This site on pyridoxamine 5'-phosphate oxidase from Flavisolibacter poses a mixed chemical problem: a binder has to cover a helical surface rich in aromatic and aliphatic side chains while accommodating the lysines, arginines and backbone groups of the surrounding loops. The starting point was a 67-residue minibinder with two helices joined by a loop.

Target: MIGHLTETECKGFLKKEIVGRIGCSVNDETYVVPVNYLFDGNNIIAHSQEGKKIEMMRLNPKVCFEADDMKTLKNWRSVIAWGTYKEITDDTEKWDTLHNFVNRMMHFKFSETALPPEIMPQRMHPRSGKLKTVVFKIIIDKLTGRYEIEDE

Starting binder: QEKREIIILIFKVAFKIFEEILNDLEEYLEENGDKDEDAEEVEEFKEELKENKKQLKKMKKKFLKKQ

All structures and outcomes here were computed from predicted complexes, and none was measured in an assay. Each design was made from, and compared with, the best one so far, called the template.

## Design 1: E48Q/N52I

E48Q/N52I was expected to reduce affinity. In the template's second helix, E48 lay against target P121 and N52 hydrogen-bonded to the backbone of target I119. Isoleucine's side chain cannot make that bond, a possible cause, but the new complex was too uncertain to interpret.

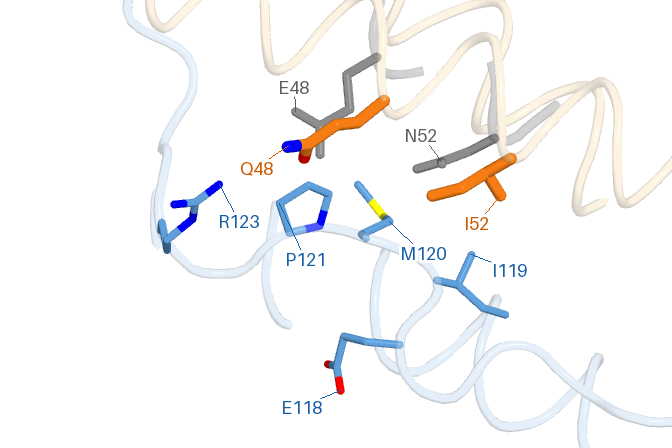
E48Q/N52I near target I119, P121 and R123, with old side chains gray, new ones orange and target residues blue. Dashes in these pictures mark polar contacts in a single prediction; the text goes by what most predictions agree on, which may be fewer bonds.

## Design 2: E41G/F45L

With E41G/F45L, computed binding was essentially unchanged, and the template stayed. Both second-helix positions lost contact with target H125, and the smaller leucine also let go of target P121 while keeping W95. Those loop contacts appeared dispensable in this setting.

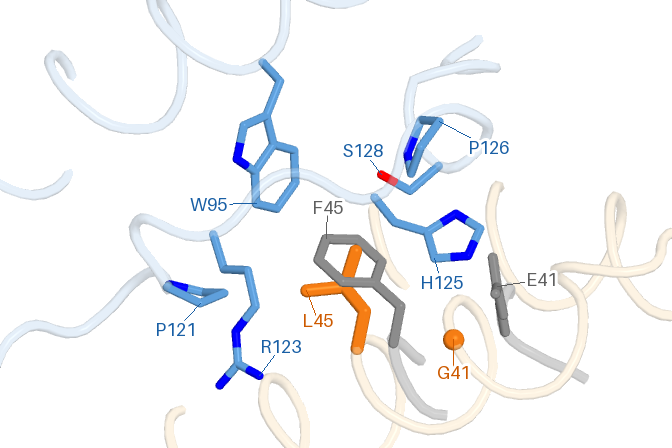
E41G/F45L with target W95, P121 and H125.

## Design 3: I10R

I10R was expected to enhance affinity greatly and became the template. In the first helix, isoleucine had touched target I18, M105, M106 and K109. Arginine kept I18 and M105, reached F108 and hydrogen-bonded to the M105 backbone, while binder I7 and F11 also settled against F108. Arginine probably suits this spot because its long stem can pack while its tip donates to a carbonyl near the end of the target helix.

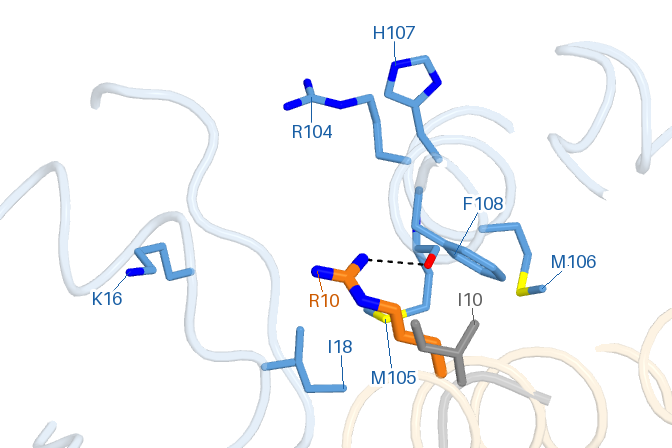
I10R with target I18, M105 and F108.

## Design 4: V13I/Q55K

V13I/Q55K was predicted to be harmless, but no improvement, and was not kept. In the first helix, isoleucine retained valine's contacts with target N36 and M105 but lost F101, so the extra carbon bought no new packing. Second-helix Q55 had only grazed target I119, and lysine found no lasting partner.

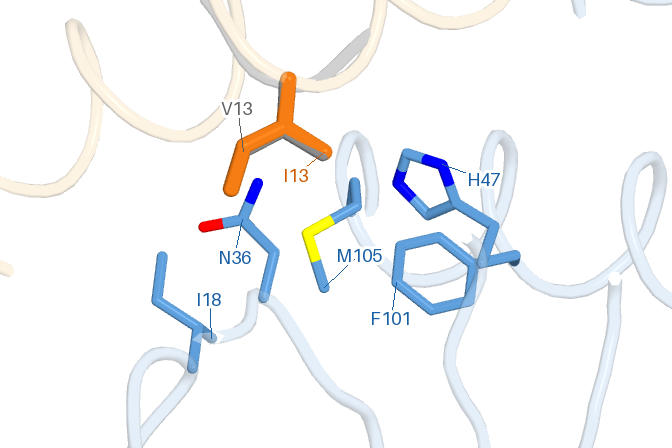
V13I with target N36, F101 and M105.

## Design 5: I21V/D38H

Computed binding went down with I21V/D38H. Shortening first-helix residue 21 gave up target L98 and L131, although valine kept W95 and picked up M120. In the binder's loop, histidine still touched target R127 but lacked aspartate's salt bridge. Either poorer filling or the lost charge could account for the decline.

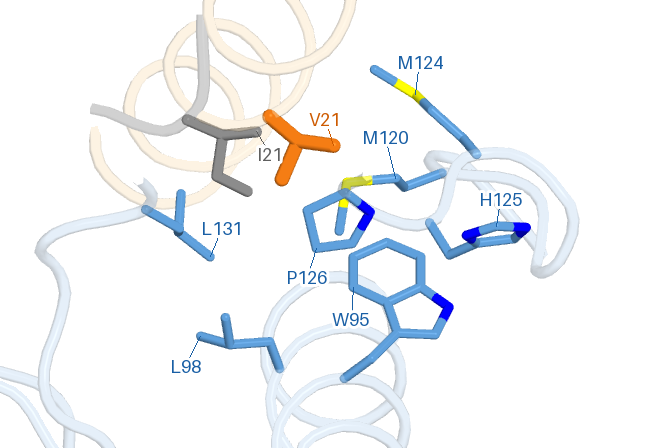
I21V with target W95, L98, M120 and L131.

## Design 6: I6M/K53Y

I6M/K53Y was predicted to be helpful and was carried forward. Early in the first helix, methionine rested against target I18, which isoleucine had only brushed. Neither residue at second-helix position 53 engaged the target steadily. Methionine's reach is the visible explanation, although the edits were not tested separately.

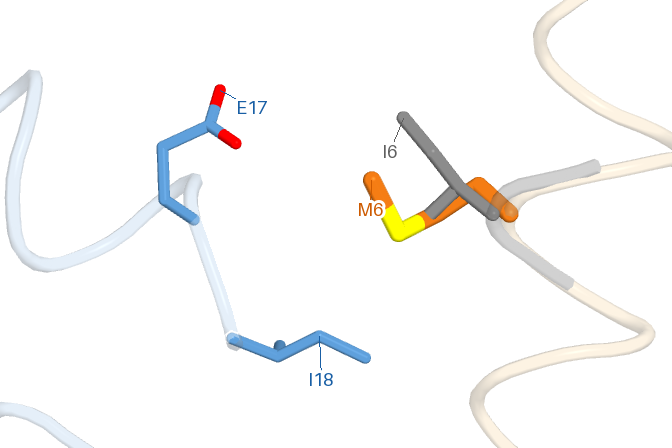
I6M with target E17 and I18.

## Design 7: F11M/D24E

F11M/D24E was expected to reduce affinity. Both first-helix positions kept their partners: target M106 and F108 for residue 11, and target L131, K132 and T133 for residue 24. Elsewhere, binder R10 lost target F108 and binder I21 lost target L98, so the cost may have been indirect.

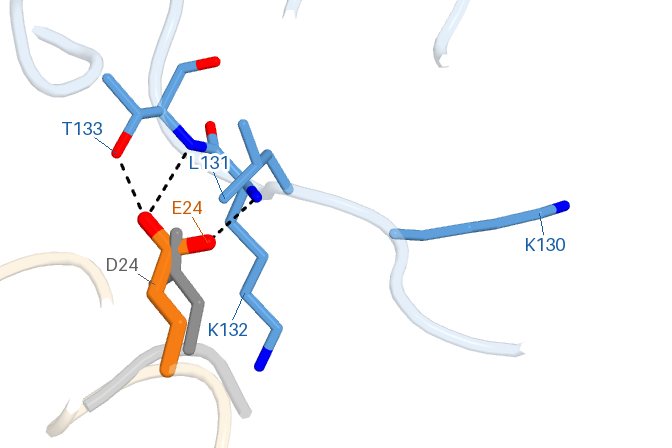
D24E with target L131, K132 and T133.

## Design 8: I7M/E41V

The pair I7M/E41V was predicted to be harmful. First-helix I7 had leaned on target F108, and methionine made no steady contact. Residue 41 only skimmed target H125 before and after. Losing hydrophobic cover on F108 was the likelier cause, though unproven.

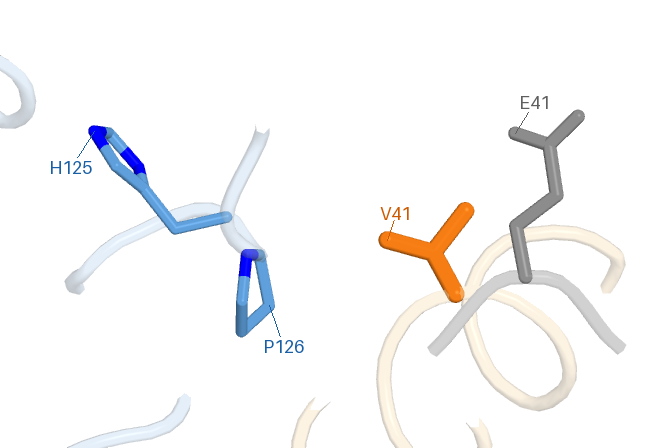
E41V with target H125 and P126.

## Design 9: R10F/D38P

Computed binding fell steeply with R10F/D38P. Binder R10 had hydrogen-bonded to the backbone of target R104 and M105, and binder D38 had formed a salt bridge with target R127. Neither new side chain can do those jobs, but no reliable complex emerged and the blame could not be divided.

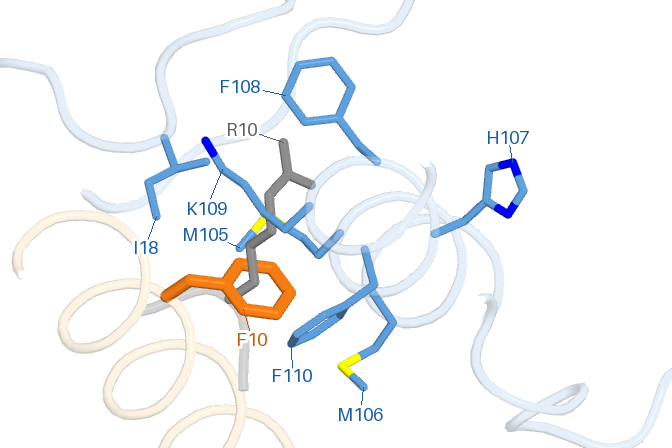
R10F with target I18, M105 and F108.

## Design 10: N23K/D24E

N23K/D24E was expected to reduce affinity. First-helix position 23 stayed clear of the target, and glutamate again preserved aspartate's hydrogen bonds to target K132 and T133. As in design 7, binder I21 lost target L98, and here binder E20 also lost its bond to target H47. The longer acid may displace the helix, though it was never tried alone.

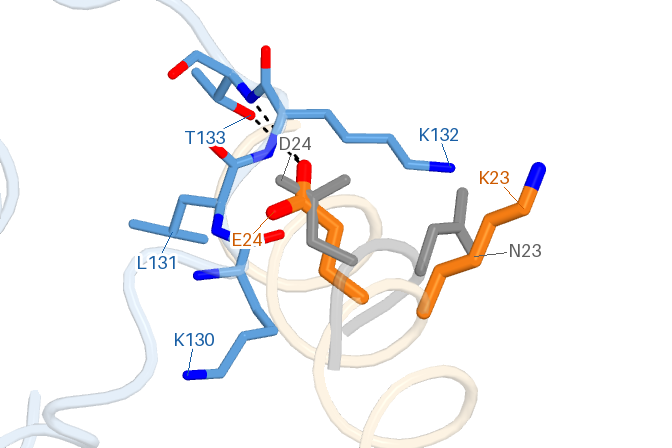
N23K/D24E with target L131, K132 and T133.

## Design 11: L9I

L9I alone lowered computed binding. Both isomers touched target I18 from the first helix, but hydrogen bonds from binder E20 to target H47 and from binder D24 to target T133 disappeared. Branching closer to the backbone may have changed how the helix sat.

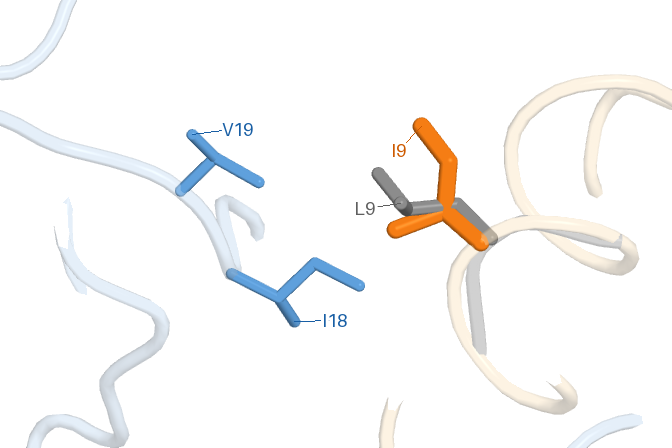
L9I with target I18 and V19.

## Design 12: L25A/D36L

L25A/D36L was predicted to be harmful. First-helix residue 25 merely exchanged a glancing contact with target L131 for one with S128, and loop residue 36 had no steady partner either way. Binder D24 lost its bonds to target T133, and binder E20 changed partners. The edited residues' own contacts did not explain the result.

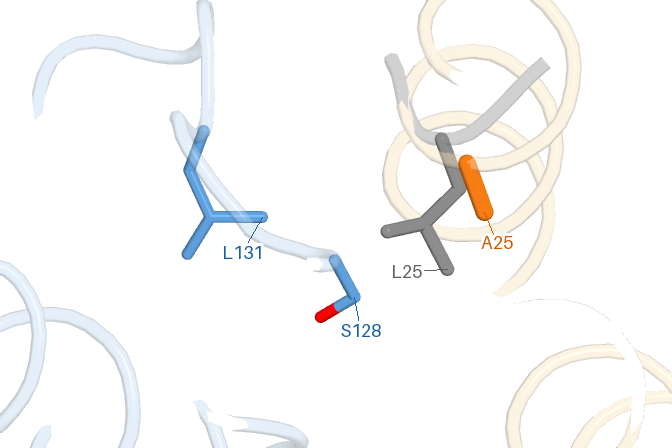
L25A with target S128 and L131.

## Design 13: F18L/E41D

Computed binding went up with F18L/E41D, giving a new template. In the first helix, leucine kept target V102 but released I119 and M120. Where glutamate had grazed target H125, aspartate formed salt bridges with target R123 and R127 and a hydrogen bond to the R127 backbone. The shorter acid seemed better placed for this basic loop, though leucine may have contributed.

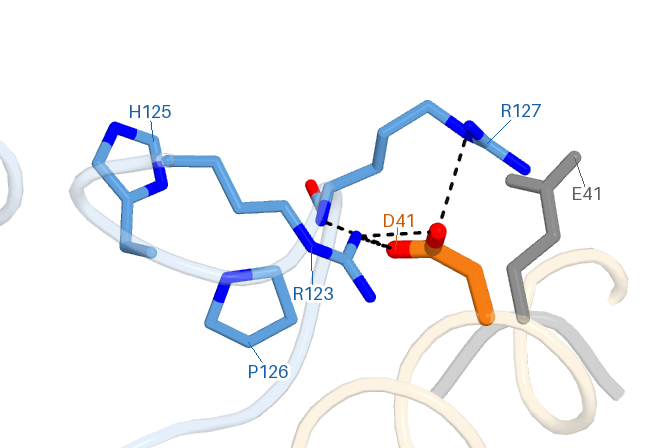
E41D with target R123, H125 and R127.

## Design 14: E27D/E44Y

E27D/E44Y was expected to reduce affinity. First-helix residue 27 kept its salt bridge to target K132, while second-helix residue 44 lost a faint contact with target R123. Nearby, binder D41 lost its R123 salt bridge and R127 backbone bond, suggesting that this polar network was easily disturbed.

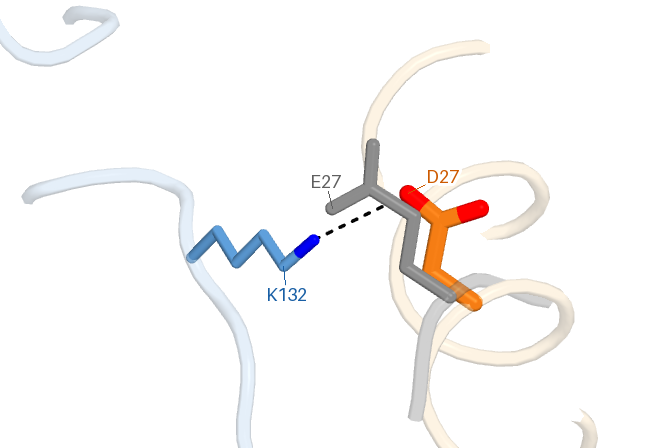
E27D with target K132.

## Design 15: V42I/E48K

With V42I/E48K, computed binding dropped. In the second helix, residue 42 moved from target S128 to P126, and lysine barely reached target P121, where glutamate had packed. Binder D41 lost the same interactions again. A positive charge near the target's arginines may have been unwelcome.

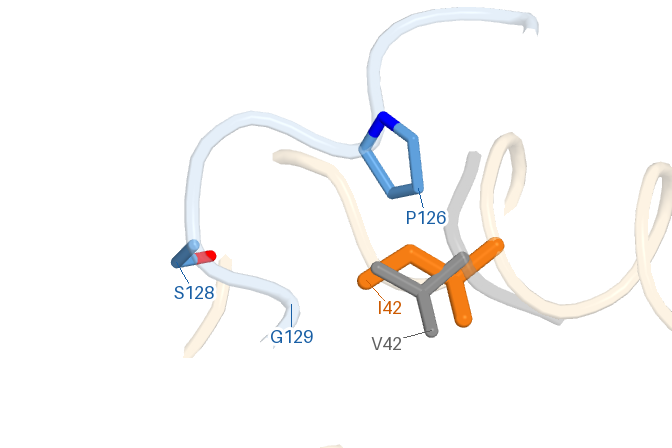
V42I with target P126 and S128.

## Design 16: N52A

N52A was predicted to be very harmful. Alanine could not reproduce asparagine's hydrogen bond to the target I119 backbone and scarcely touched that residue. Binder R10 and D41 also lost backbone bonds, to target M105 and R127 respectively. This single edit suggested that a polar contact at 52 helps position the whole binder.

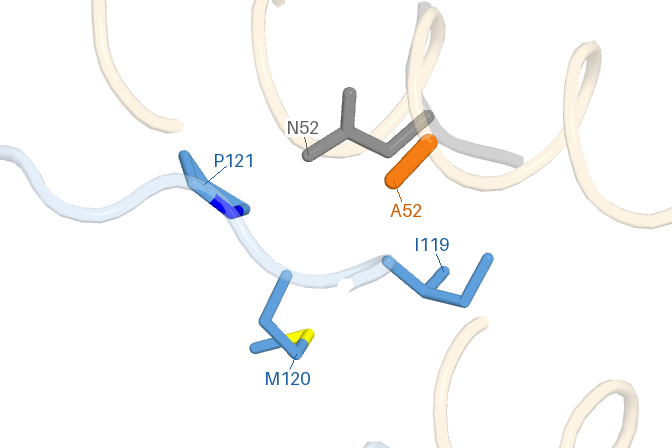
N52A with target I119, M120 and P121.

## Design 17: I21M/N52S

I21M/N52S was expected to enhance affinity greatly and became the template. Methionine retained isoleucine's contacts with target W95, L98 and L131 and added M120, plausibly because its flexible chain fitted that hydrophobic cluster better. Serine gave up asparagine's packing on target I119 but kept the backbone hydrogen bond. Neither edit's share was isolated.

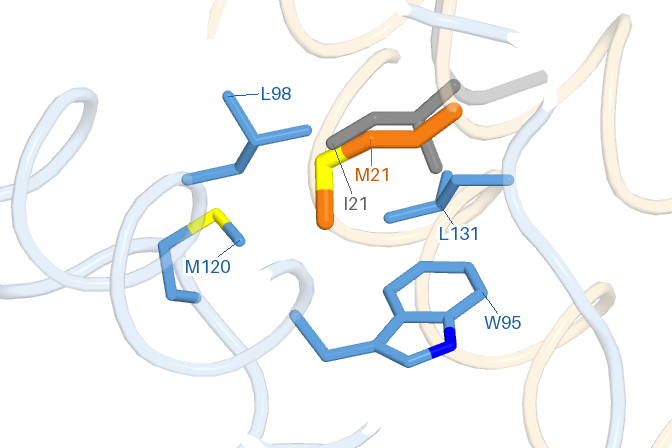
I21M with target W95, L98, M120 and L131.

## What the predictions favor

Design 17 was the best overall, with a confidently modelled interface and computed binding far above the start. It carried I6M/I10R/F18L/I21M/E41D/N52S/K53Y.

Final binder: QEKREMIILRFKVAFKILEEMLNDLEEYLEENGDKDEDAEDVEEFKEELKESYKQLKKMKKKFLKKQ

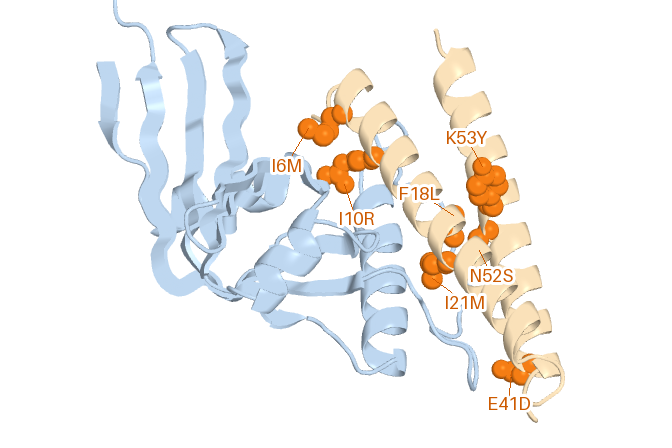
The whole final complex, with the target pale blue, the binder pale orange and side chains that differ from the start as orange spheres.

The predictions favored a hydrophobic stripe along the binder's first helix: M6 and L9 against target I18, I7 and F11 against target F108, V13 and I17 on the target's helical surface, and a long, flexible M21 among target W95, L98, M120 and L131.

They also favored polar side chains placed to meet the target's backbone. Single edits gave the clearest support for arginine at binder position 10 and a hydrogen-bonding residue at 52, where asparagine or serine could engage target I119. Paired edits pointed to aspartates at binder 24, beside target K132 and T133, and at binder 38 and 41, facing the target's R123 and R127 loop.

The predictions argued against nonpolar residues at binder 52, isoleucine at 9 and, less conclusively, shortening 21, lengthening 24, removing the charge at 38 or putting lysine at 48. Even conservative edits that kept their own contacts could cost hydrogen bonds several turns away.